Designing a minibinder against a Rap1a immunity protein domain

Target sequence: MPVSPHLPRALLFGAALIATSALPGHAQPAPPENWPAIKCERYTKAYGEALSKLGRKGLSPDFLDAHQAFLASGCSIKGEVCPRSAEELNLANVMVVMGMNQGMASTFMPFACPKR

Starting binder sequence: SEVEDRLTELLRRGELDRAAALARRNPRVAERFARRLARRNGGSVSISRFPERNAYVVTFDRGDRVYPLLIDPDDLGLIAIYAFQLYLGDRALQ

Predicted complex (target, then binder):
Amino acid sequence: MPVSPHLPRALLFGAALIATSALPGHAQPAPPENWPAIKCERYTKAYGEALSKLGRKGLSPDFLDAHQAFLASGCSIKGEVCPRSAEELNLANVMVVMGMNQGMASTFMPFACPKR
Amino acid sequence: SEVEDRLTELLRRGELDRAAALARRNPRVAERFARRLARRNGGSVSISRFPERNAYVVTFDRGDRVYPLLIDPDDLGLIAIYAFQLYLGDRALQ
């Protein structure tokens, strides 16, 4: 039945964080050779859960499409997801906090806006 | 300052839990640290109130892009870790 990869830790951080460690230690052993793919899988799962919990209200098509493109690229196209609305900022916050708590660098997360 | 030097040391050694604890105890120092990192790397940091709840919008300008971060007031010190990774992490990850 459910062999879940425990990405819910990120979704509980805002309401009730299961893991109390603020940041996974960078002193951990070298990551596995497929760490980029594992990161993207965990991030993708956490994003789906955050979206389900927070809903789509206030999330623009541009934001959602850009985030989907990030995921479809295997989490490699960064700096193209610009949160502008309050709801977009809140979703981005949930994802950034989750990612940093799982040892993802701040530069892994795709959230950035162009300078006009 | 002594706290900013301690933050730099901890962050460069990857002692993120200790750096976060120190930054949380010293949010004004963490803000000054982040602004200094930004300035030395061609960017800037602005902080404003989030209108929808008790939180801050921290906007990191890295010269090429702007990175908005929503953060709770009790966690404001974490901007030091975020800034370190944003402004110095790319150079370290060459």

The target is a Rap1a immunity protein domain-containing protein from Alphaproteobacteria. Its site combines a helical surface, including Ala86, Leu89, Asn90, Asn93, Val96, Met100 and Ser106, with loops carrying Glu80, Pro83 and Ala112 through Lys115. The 94-residue starting binder meets it with strands 2 and 3, helix 4 and a loop. All structures and binding effects here are computed, not measured, and may be mistaken.

Every mutation is in the binder, and each variant is built on the running best, initially the starting design.

1. What does Phe50→His + Gln85→Glu do, given that Phe50 rests on the target's Ala86 and Leu89 and Gln85 hydrogen-bonds to the backbone of its Ser106? Predicted binding is greatly reduced. His50 only grazes Ala86, while Glu85 still bonds to Ser106 and now meets the target's Met100. The binder shifts, and its Arg53 trades a hydrogen bond to the target's Asn90 for a salt bridge with Glu87. Weaker hydrophobic packing or the new charge could be responsible.

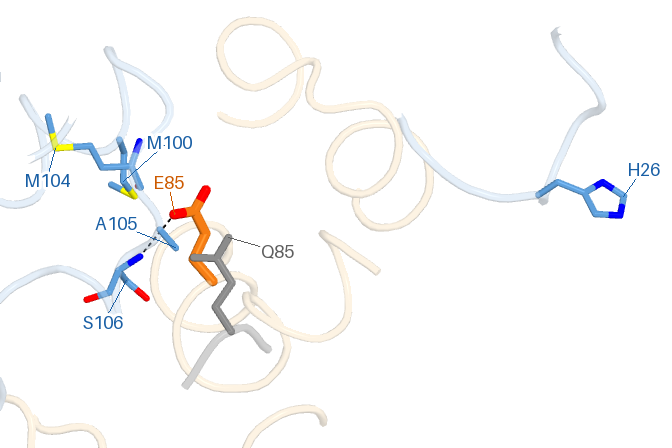
Gln85→Glu near the target's Met100, Ala105 and Ser106, with the old side chain gray, the new one orange and target residues blue. Here and below, any dashes link polar atoms that lie close in one sampled model; the description keeps to bonds found in a majority of the models.

2. Val66, in strand 3, shares a backbone hydrogen bond with the target's Cys113, and Ile81, in helix 4, brushes its Met100, so how does Val66→Pro + Ile81→Phe fare? It is a far poorer predicted binder, with no reliable placement on the target. Proline lacks a backbone NH and fits strands badly, so it may disrupt the pairing with Cys113, though the bulkier Phe81 could also contribute.

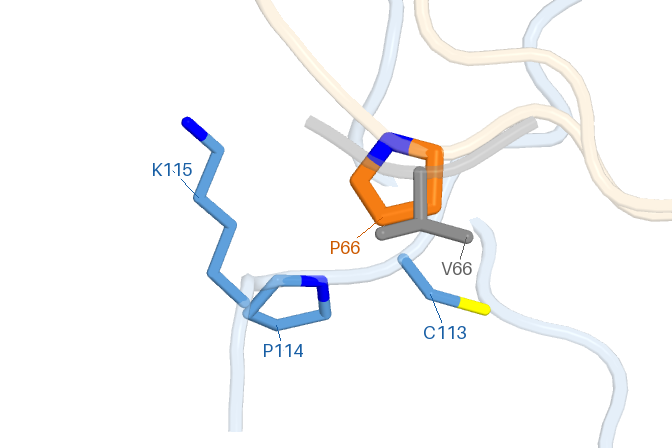
Val66→Pro beside the target's Cys113, Pro114 and Lys115.

3. What follows from Asp61→Phe + Gln85→Met, where Asp61 in strand 2 forms a salt bridge with the target's Lys115 and Gln85 bonds to its Ser106? The variant comes out far behind in the prediction, and its position on the target is uncertain. Methionine cannot reproduce glutamine's amide hydrogen bonding, and phenylalanine may be awkwardly large at 61, but the two effects cannot be separated.

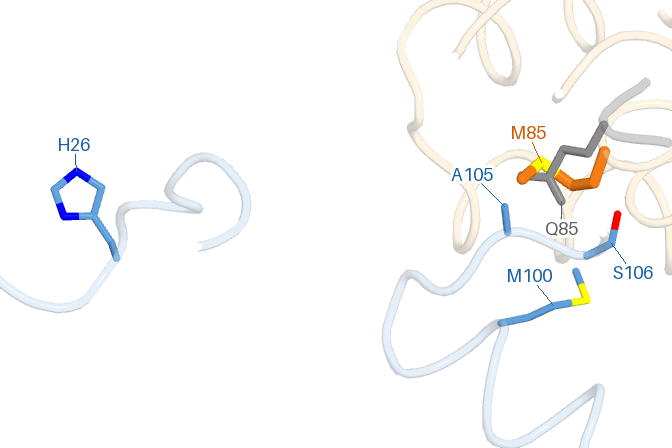
Gln85→Met near the target's Met100, Ala105 and Ser106.

4. How does Val29→Ala + Ala55→Gly turn out, when neither Val29 in helix 3 nor Ala55 in a loop steadily touches the target? The pair is predicted to improve binding and becomes the running best. The smaller residues also stay clear of the target, so contacts offer no explanation. An effect on the binder's own fold is possible.

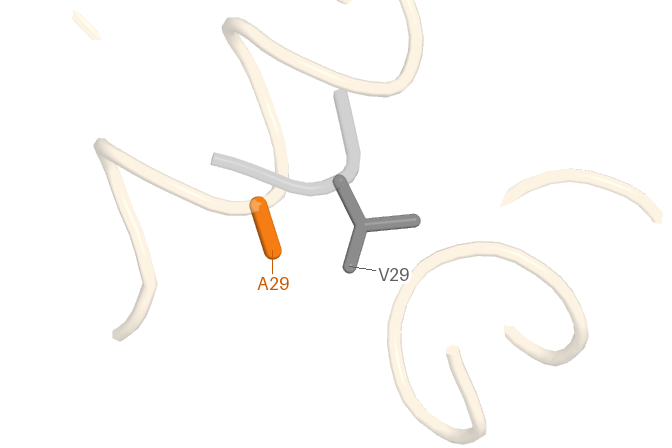
Val29→Ala, with no target residue close enough to draw.

5. What about Arg53→Thr + Val66→Phe, which replaces the loop residue bonded to the target's Asn90 and the strand residue lying against its Cys113? Predicted binding falls sharply. Phe66 keeps the backbone bond and reaches the target's Pro114 and Lys115 as well, but Thr53 makes no lasting contact and the binder moves. Threonine is probably too short to stand in for arginine, and the ring may also disturb the fit.

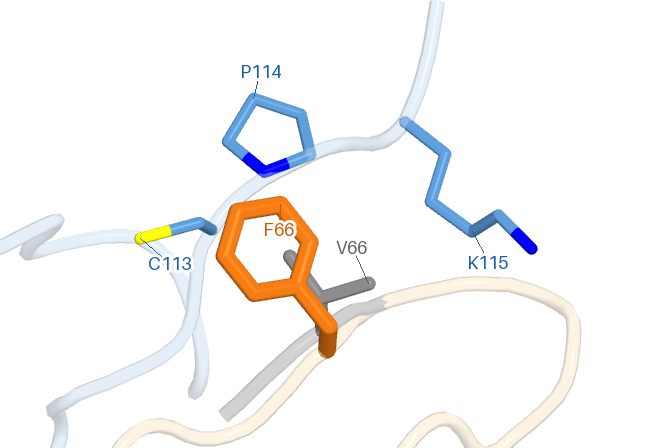
Val66→Phe alongside the target's Cys113, Pro114 and Lys115.

6. Leu16 in helix 2 and Arg62 in strand 2 only skim the target's Pro8 and Thr107, respectively, so what does Leu16→Arg + Arg62→Tyr change? Predicted binding is essentially unchanged, and the running best stays. In an altered pose, Arg16 hydrogen-bonds to the backbone of the target's Met100, while Tyr62 has no steady partner. A new bond at the rim may be worth little, since it competes with water.

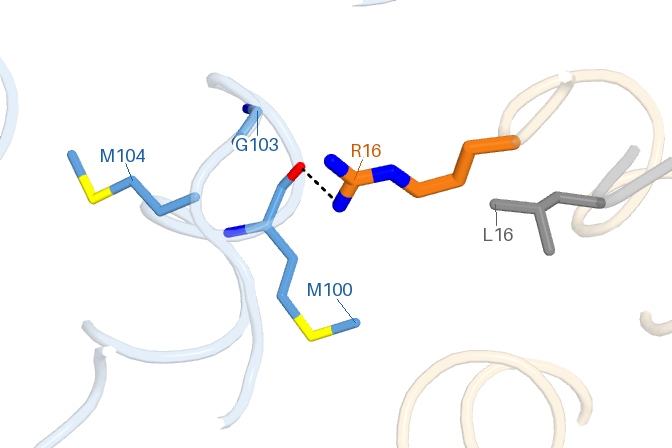
Leu16→Arg near the target's Met100, Gly103 and Met104.

7. What happens with Pro68→Ile + Ala92→Gln, where Pro68 in strand 3 nestles among the target's Pro83, Leu89 and Cys113, and Ala92 in helix 4 lies off the interface? This is predicted to impair binding severely. Ile68 retains Leu89 and Cys113 but loses Pro83, and the binder is displaced. Gln92 makes no steady contact, so the likelier cause is that proline's compact ring suits this hollow better than a branched chain.

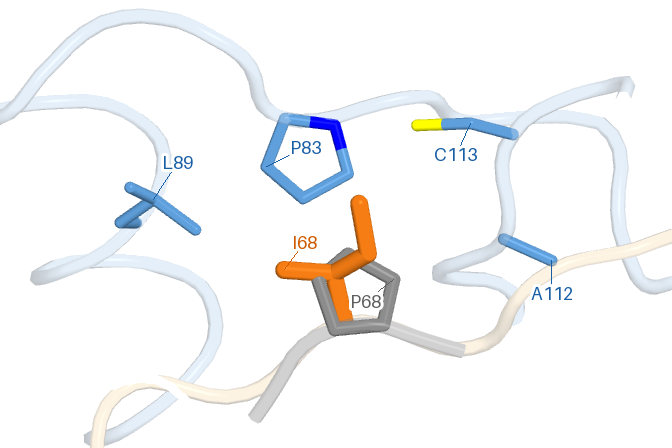
Pro68→Ile among the target's Pro83, Leu89, Ala112 and Cys113.

8. Leu69 in strand 3 leans on the target's Val96, while the terminal Gln94 has no regular partner, so where does Leu69→Phe + Gln94→Asn land? It comes out behind in the prediction. Phe69 still meets Val96, and Asn94 just reaches the target's Gln28 and Pro31. The binder repositions, and its Glu52 and Arg53 lose the target's Ala86 and Asn90. The larger ring may push it off its earlier seat.

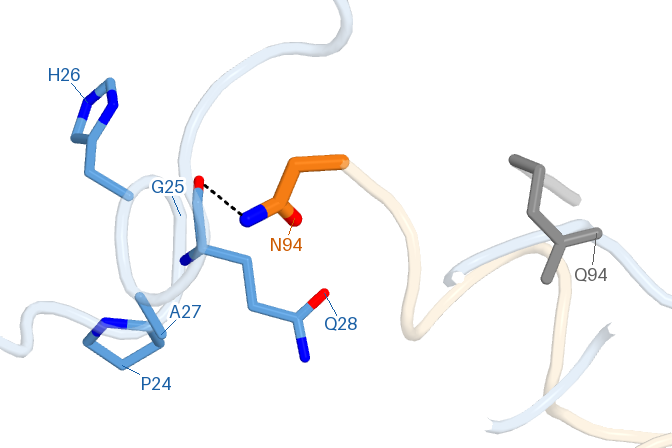
Gln94→Asn near the target's Pro24 through Gln28, with the old binder laid onto the new pose.

9. What is the effect of Asp61→Leu + Ile79→Val, with Asp61 salt-bridged to the target's Lys115 and Ile79, in helix 4, making no steady contact? Predicted binding is improved, and both mutations join the running best. Leu61 lies against Lys115, presumably along its hydrocarbon stem, and Val79 remains off the interface. The binder's Asp64 gains a backbone hydrogen bond with Lys115, and its Tyr82 picks up the target's Met100. The salt bridge appears dispensable, although either mutation could account for the gain.

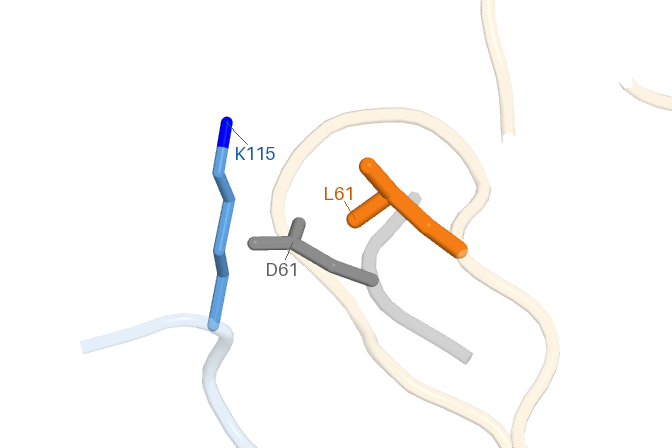
Asp61→Leu next to the target's Lys115.

10. Tyr67 in strand 3 sits on the target's Ala112, and Leu93 in helix 4 has no lasting contact, so how does Tyr67→Phe + Leu93→Tyr compare? It is a poorer predicted binder. Phe67 keeps Ala112 and Tyr93 grazes the target's Lys39, but the pose changes and the binder's Arg65 comes off Ala112. These small differences do not reveal whether the missing hydroxyl or the added ring matters more.

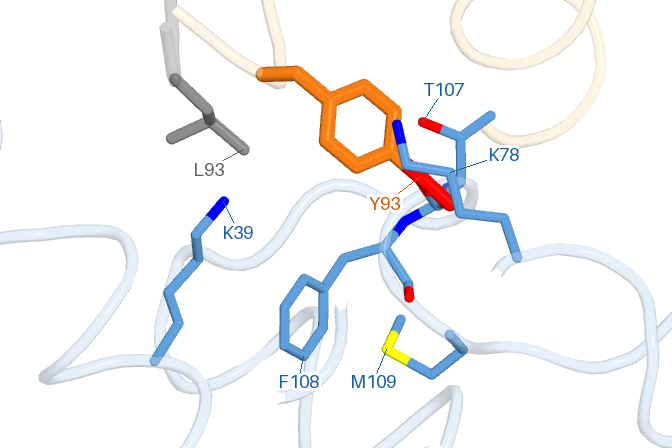
Leu93→Tyr near the target's Lys39, Lys78 and Phe108, with the old binder laid onto the new pose.

11. What comes of Val66→Ile + Leu70→Ala, when Val66 pairs with the target's Cys113 and Leu70, also in strand 3, covers its Leu89, Asn90 and Asn93? Predicted binding is reduced. Ile66 preserves the pairing and adds contact with the target's Lys115. Ala70 keeps Leu89 and a backbone bond to Asn93 but no longer packs against either asparagine. Leucine's reach across this helix probably counts for more than the extra methyl group at 66.

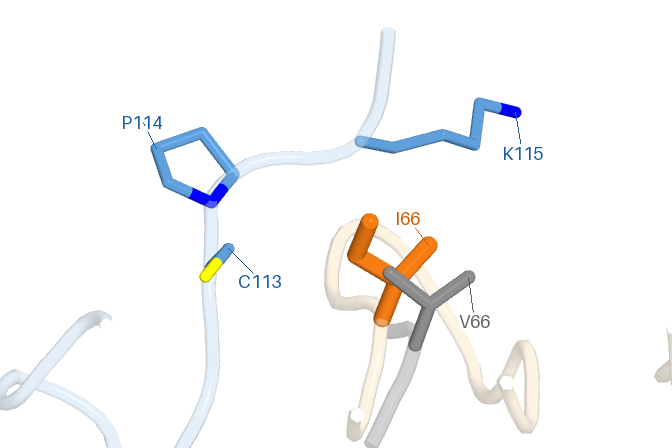
Val66→Ile beside the target's Cys113, Pro114 and Lys115.

12. Gln85 now lies against the target's Ala105 as well as bonding to its Ser106, while Ala92 stays off the interface, so what does Gln85→Lys + Ala92→Met do? The prediction puts it well behind. Lys85 loses the hydrogen bond and only brushes the target's Met104 and Ser106, and Met92 finds no partner. The binder slides, breaking the bond from its Arg53 to the target's Asn90. A long, charged side chain seems ill suited to the glutamine's place.

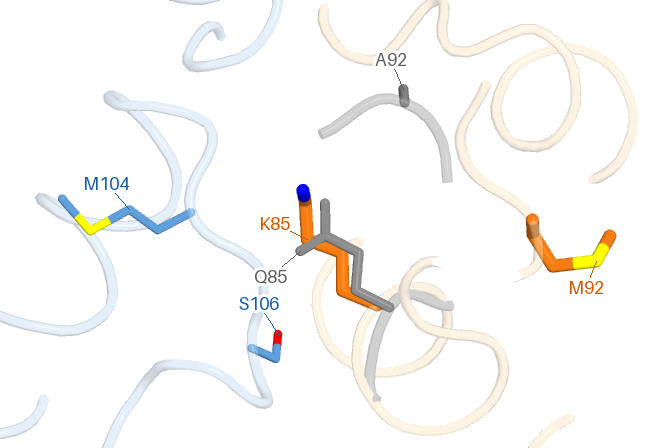
Gln85→Lys + Ala92→Met with the target's Met104 and Ser106, the old binder laid onto the new pose.

13. How does Arg62→Phe + Tyr82→Ala perform, where Arg62 has no steady contact and Tyr82, in helix 4, spans the target's Val96, Met100 and Ser106? Predicted binding is much reduced, and no trustworthy pose emerges. Position 62 took an aromatic residue in variant 6 without net harm, so suspicion falls on Ala82, which is too small to cover this largely hydrophobic patch.

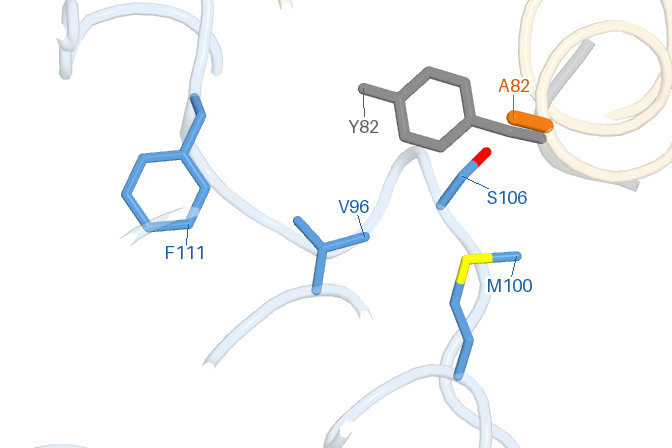
Tyr82→Ala near the target's Val96, Met100, Ser106 and Phe111, with the variant laid onto the earlier pose.

14. Neither Glu31 nor Leu37, both in helix 3, has a steady hold on the target, so what does Glu31→Leu + Leu37→Ile bring? It is a better predicted binder and takes over as the running best. The new residues remain away from the target, but the binder's Leu78 now packs against the target's Met100. Changed packing within the binder might settle helix 4, although the contacts do not establish this.

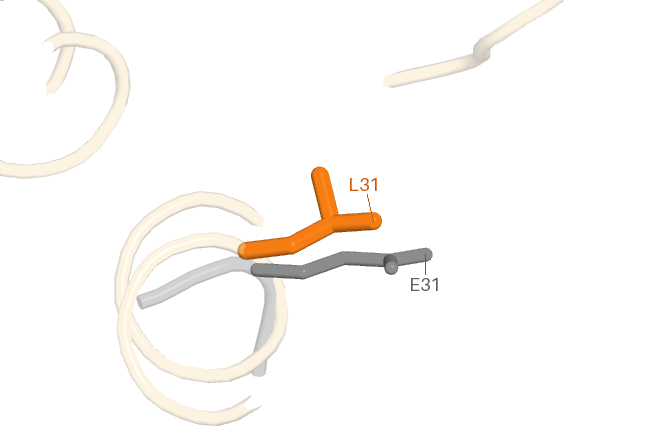
Glu31→Leu, with the old binder laid onto the new pose and no target residue within drawing range.

15. What about Tyr82→Lys + Gln85→Leu, which replaces the ring over the target's Val96 and Met100 and the amide bonded to its Ser106? The pair is predicted to impair binding heavily, leaving no dependable model of the complex. Lysine would bring a charge to a hydrophobic surface, and leucine's side chain cannot hydrogen-bond, so either could undo the grip of helix 4.

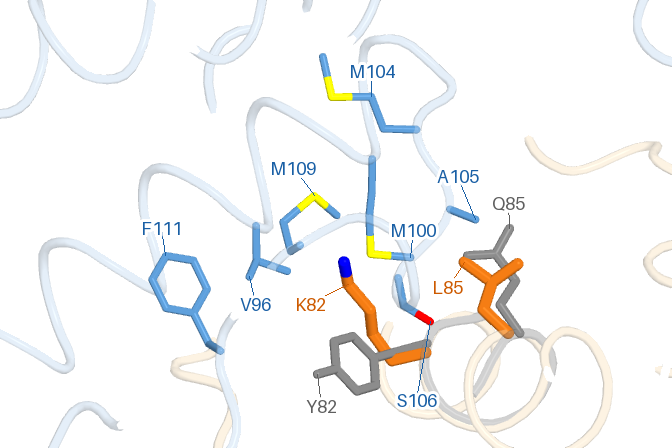
Tyr82→Lys + Gln85→Leu near the target's Val96, Met100, Ala105 and Ser106, with the variant laid onto the earlier pose.

16. Arg18 in helix 2 lies off the interface, and Gln85 holds the target's Ala105 and Ser106, so how does Arg18→Leu + Gln85→Arg fare? It is a much poorer predicted binder. Leu18 gains no contact, and Arg85 merely skims the target's Met100, Gly103, Met104 and Ser106. As the binder shifts, its Leu70 and Leu86 lose their backbone bonds to the target's Asn93 and Ser106. Like lysine, arginine probably fits poorly where glutamine sat.

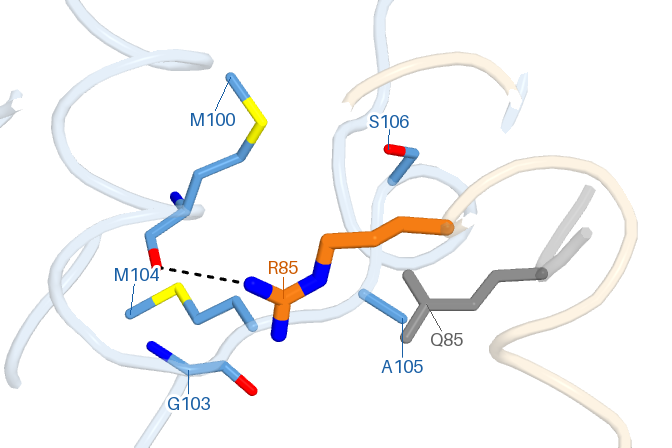
Gln85→Arg near the target's Met100 and Gly103 through Ser106.

17. What results from Glu52→Leu + Pro68→Ser, with the loop residue Glu52 resting on the target's Ala86 and Pro68 tucked among its Pro83, Leu89 and Cys113? Predicted binding drops steeply, and the binder cannot be placed with confidence. A small, polar serine would fill the hydrophobic hollow poorly, consistent with the isoleucine variant in suggesting that proline's shape matters. Leu52 may share responsibility.

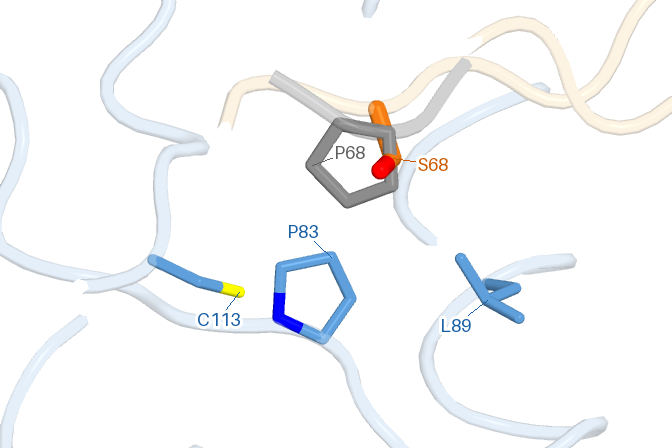
Pro68→Ser among the target's Pro83, Leu89 and Cys113, with the variant laid onto the earlier pose.

The best design overall is variant 14, which carries Val29→Ala + Glu31→Leu + Leu37→Ile + Ala55→Gly + Asp61→Leu + Ile79→Val. It is a far better predicted binder than the start, with a confidently modelled interface, yet only Leu61 among the six new residues steadily touches the target.

Final binder sequence: SEVEDRLTELLRRGELDRAAALARRNPRAALRFARRIARRNGGSVSISRFPERNGYVVTFLRGDRVYPLLIDPDDLGLVAIYAFQLYLGDRALQ

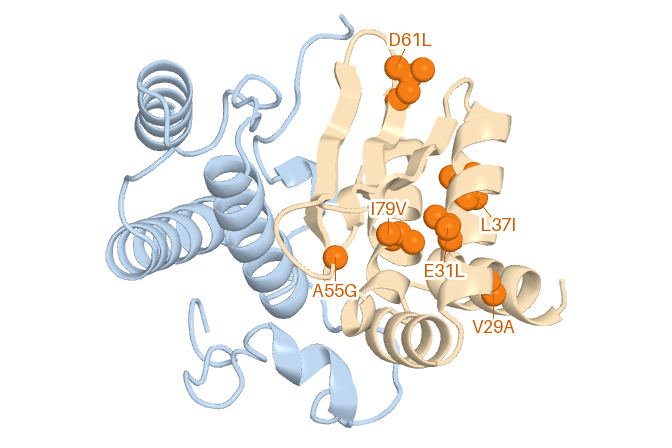
The final complex, with the target pale blue, the binder pale orange and side chains that differ from the start as orange spheres.

What does this target want from a binder? The predictions favor backbone pairing from binder positions 64 and 66 to the target's Lys115 and Cys113, with valine at 66 and leucine at 61 lying along the lysine. Strand 3 does best with Tyr67 on the target's Ala112, a compact Pro68 among its Pro83, Leu89 and Cys113, and leucines at 69 and 70 covering its helix from Leu89 to Val96. The binder's Arg65 and Arg53 supply polar links to the target's Glu80 and Asn90, while its Phe50 and Glu52 rest on the target's Ala86.

On helix 4, the predictions favor hydrophobic Leu78 and Ile81 against the target's Met100, the aromatic Tyr82 across its Val96, Met100 and Ser106, and a neutral Gln85 bonded to the Ser106 backbone. They argue against charged or nonpolar replacements at 85, shrinking 70 or 82, replacing Pro68, proline at 66, and rings at 66 or 69. Because every mutation was tried in a pair, these preferences are inferences, best supported where several variants agree, as at position 85.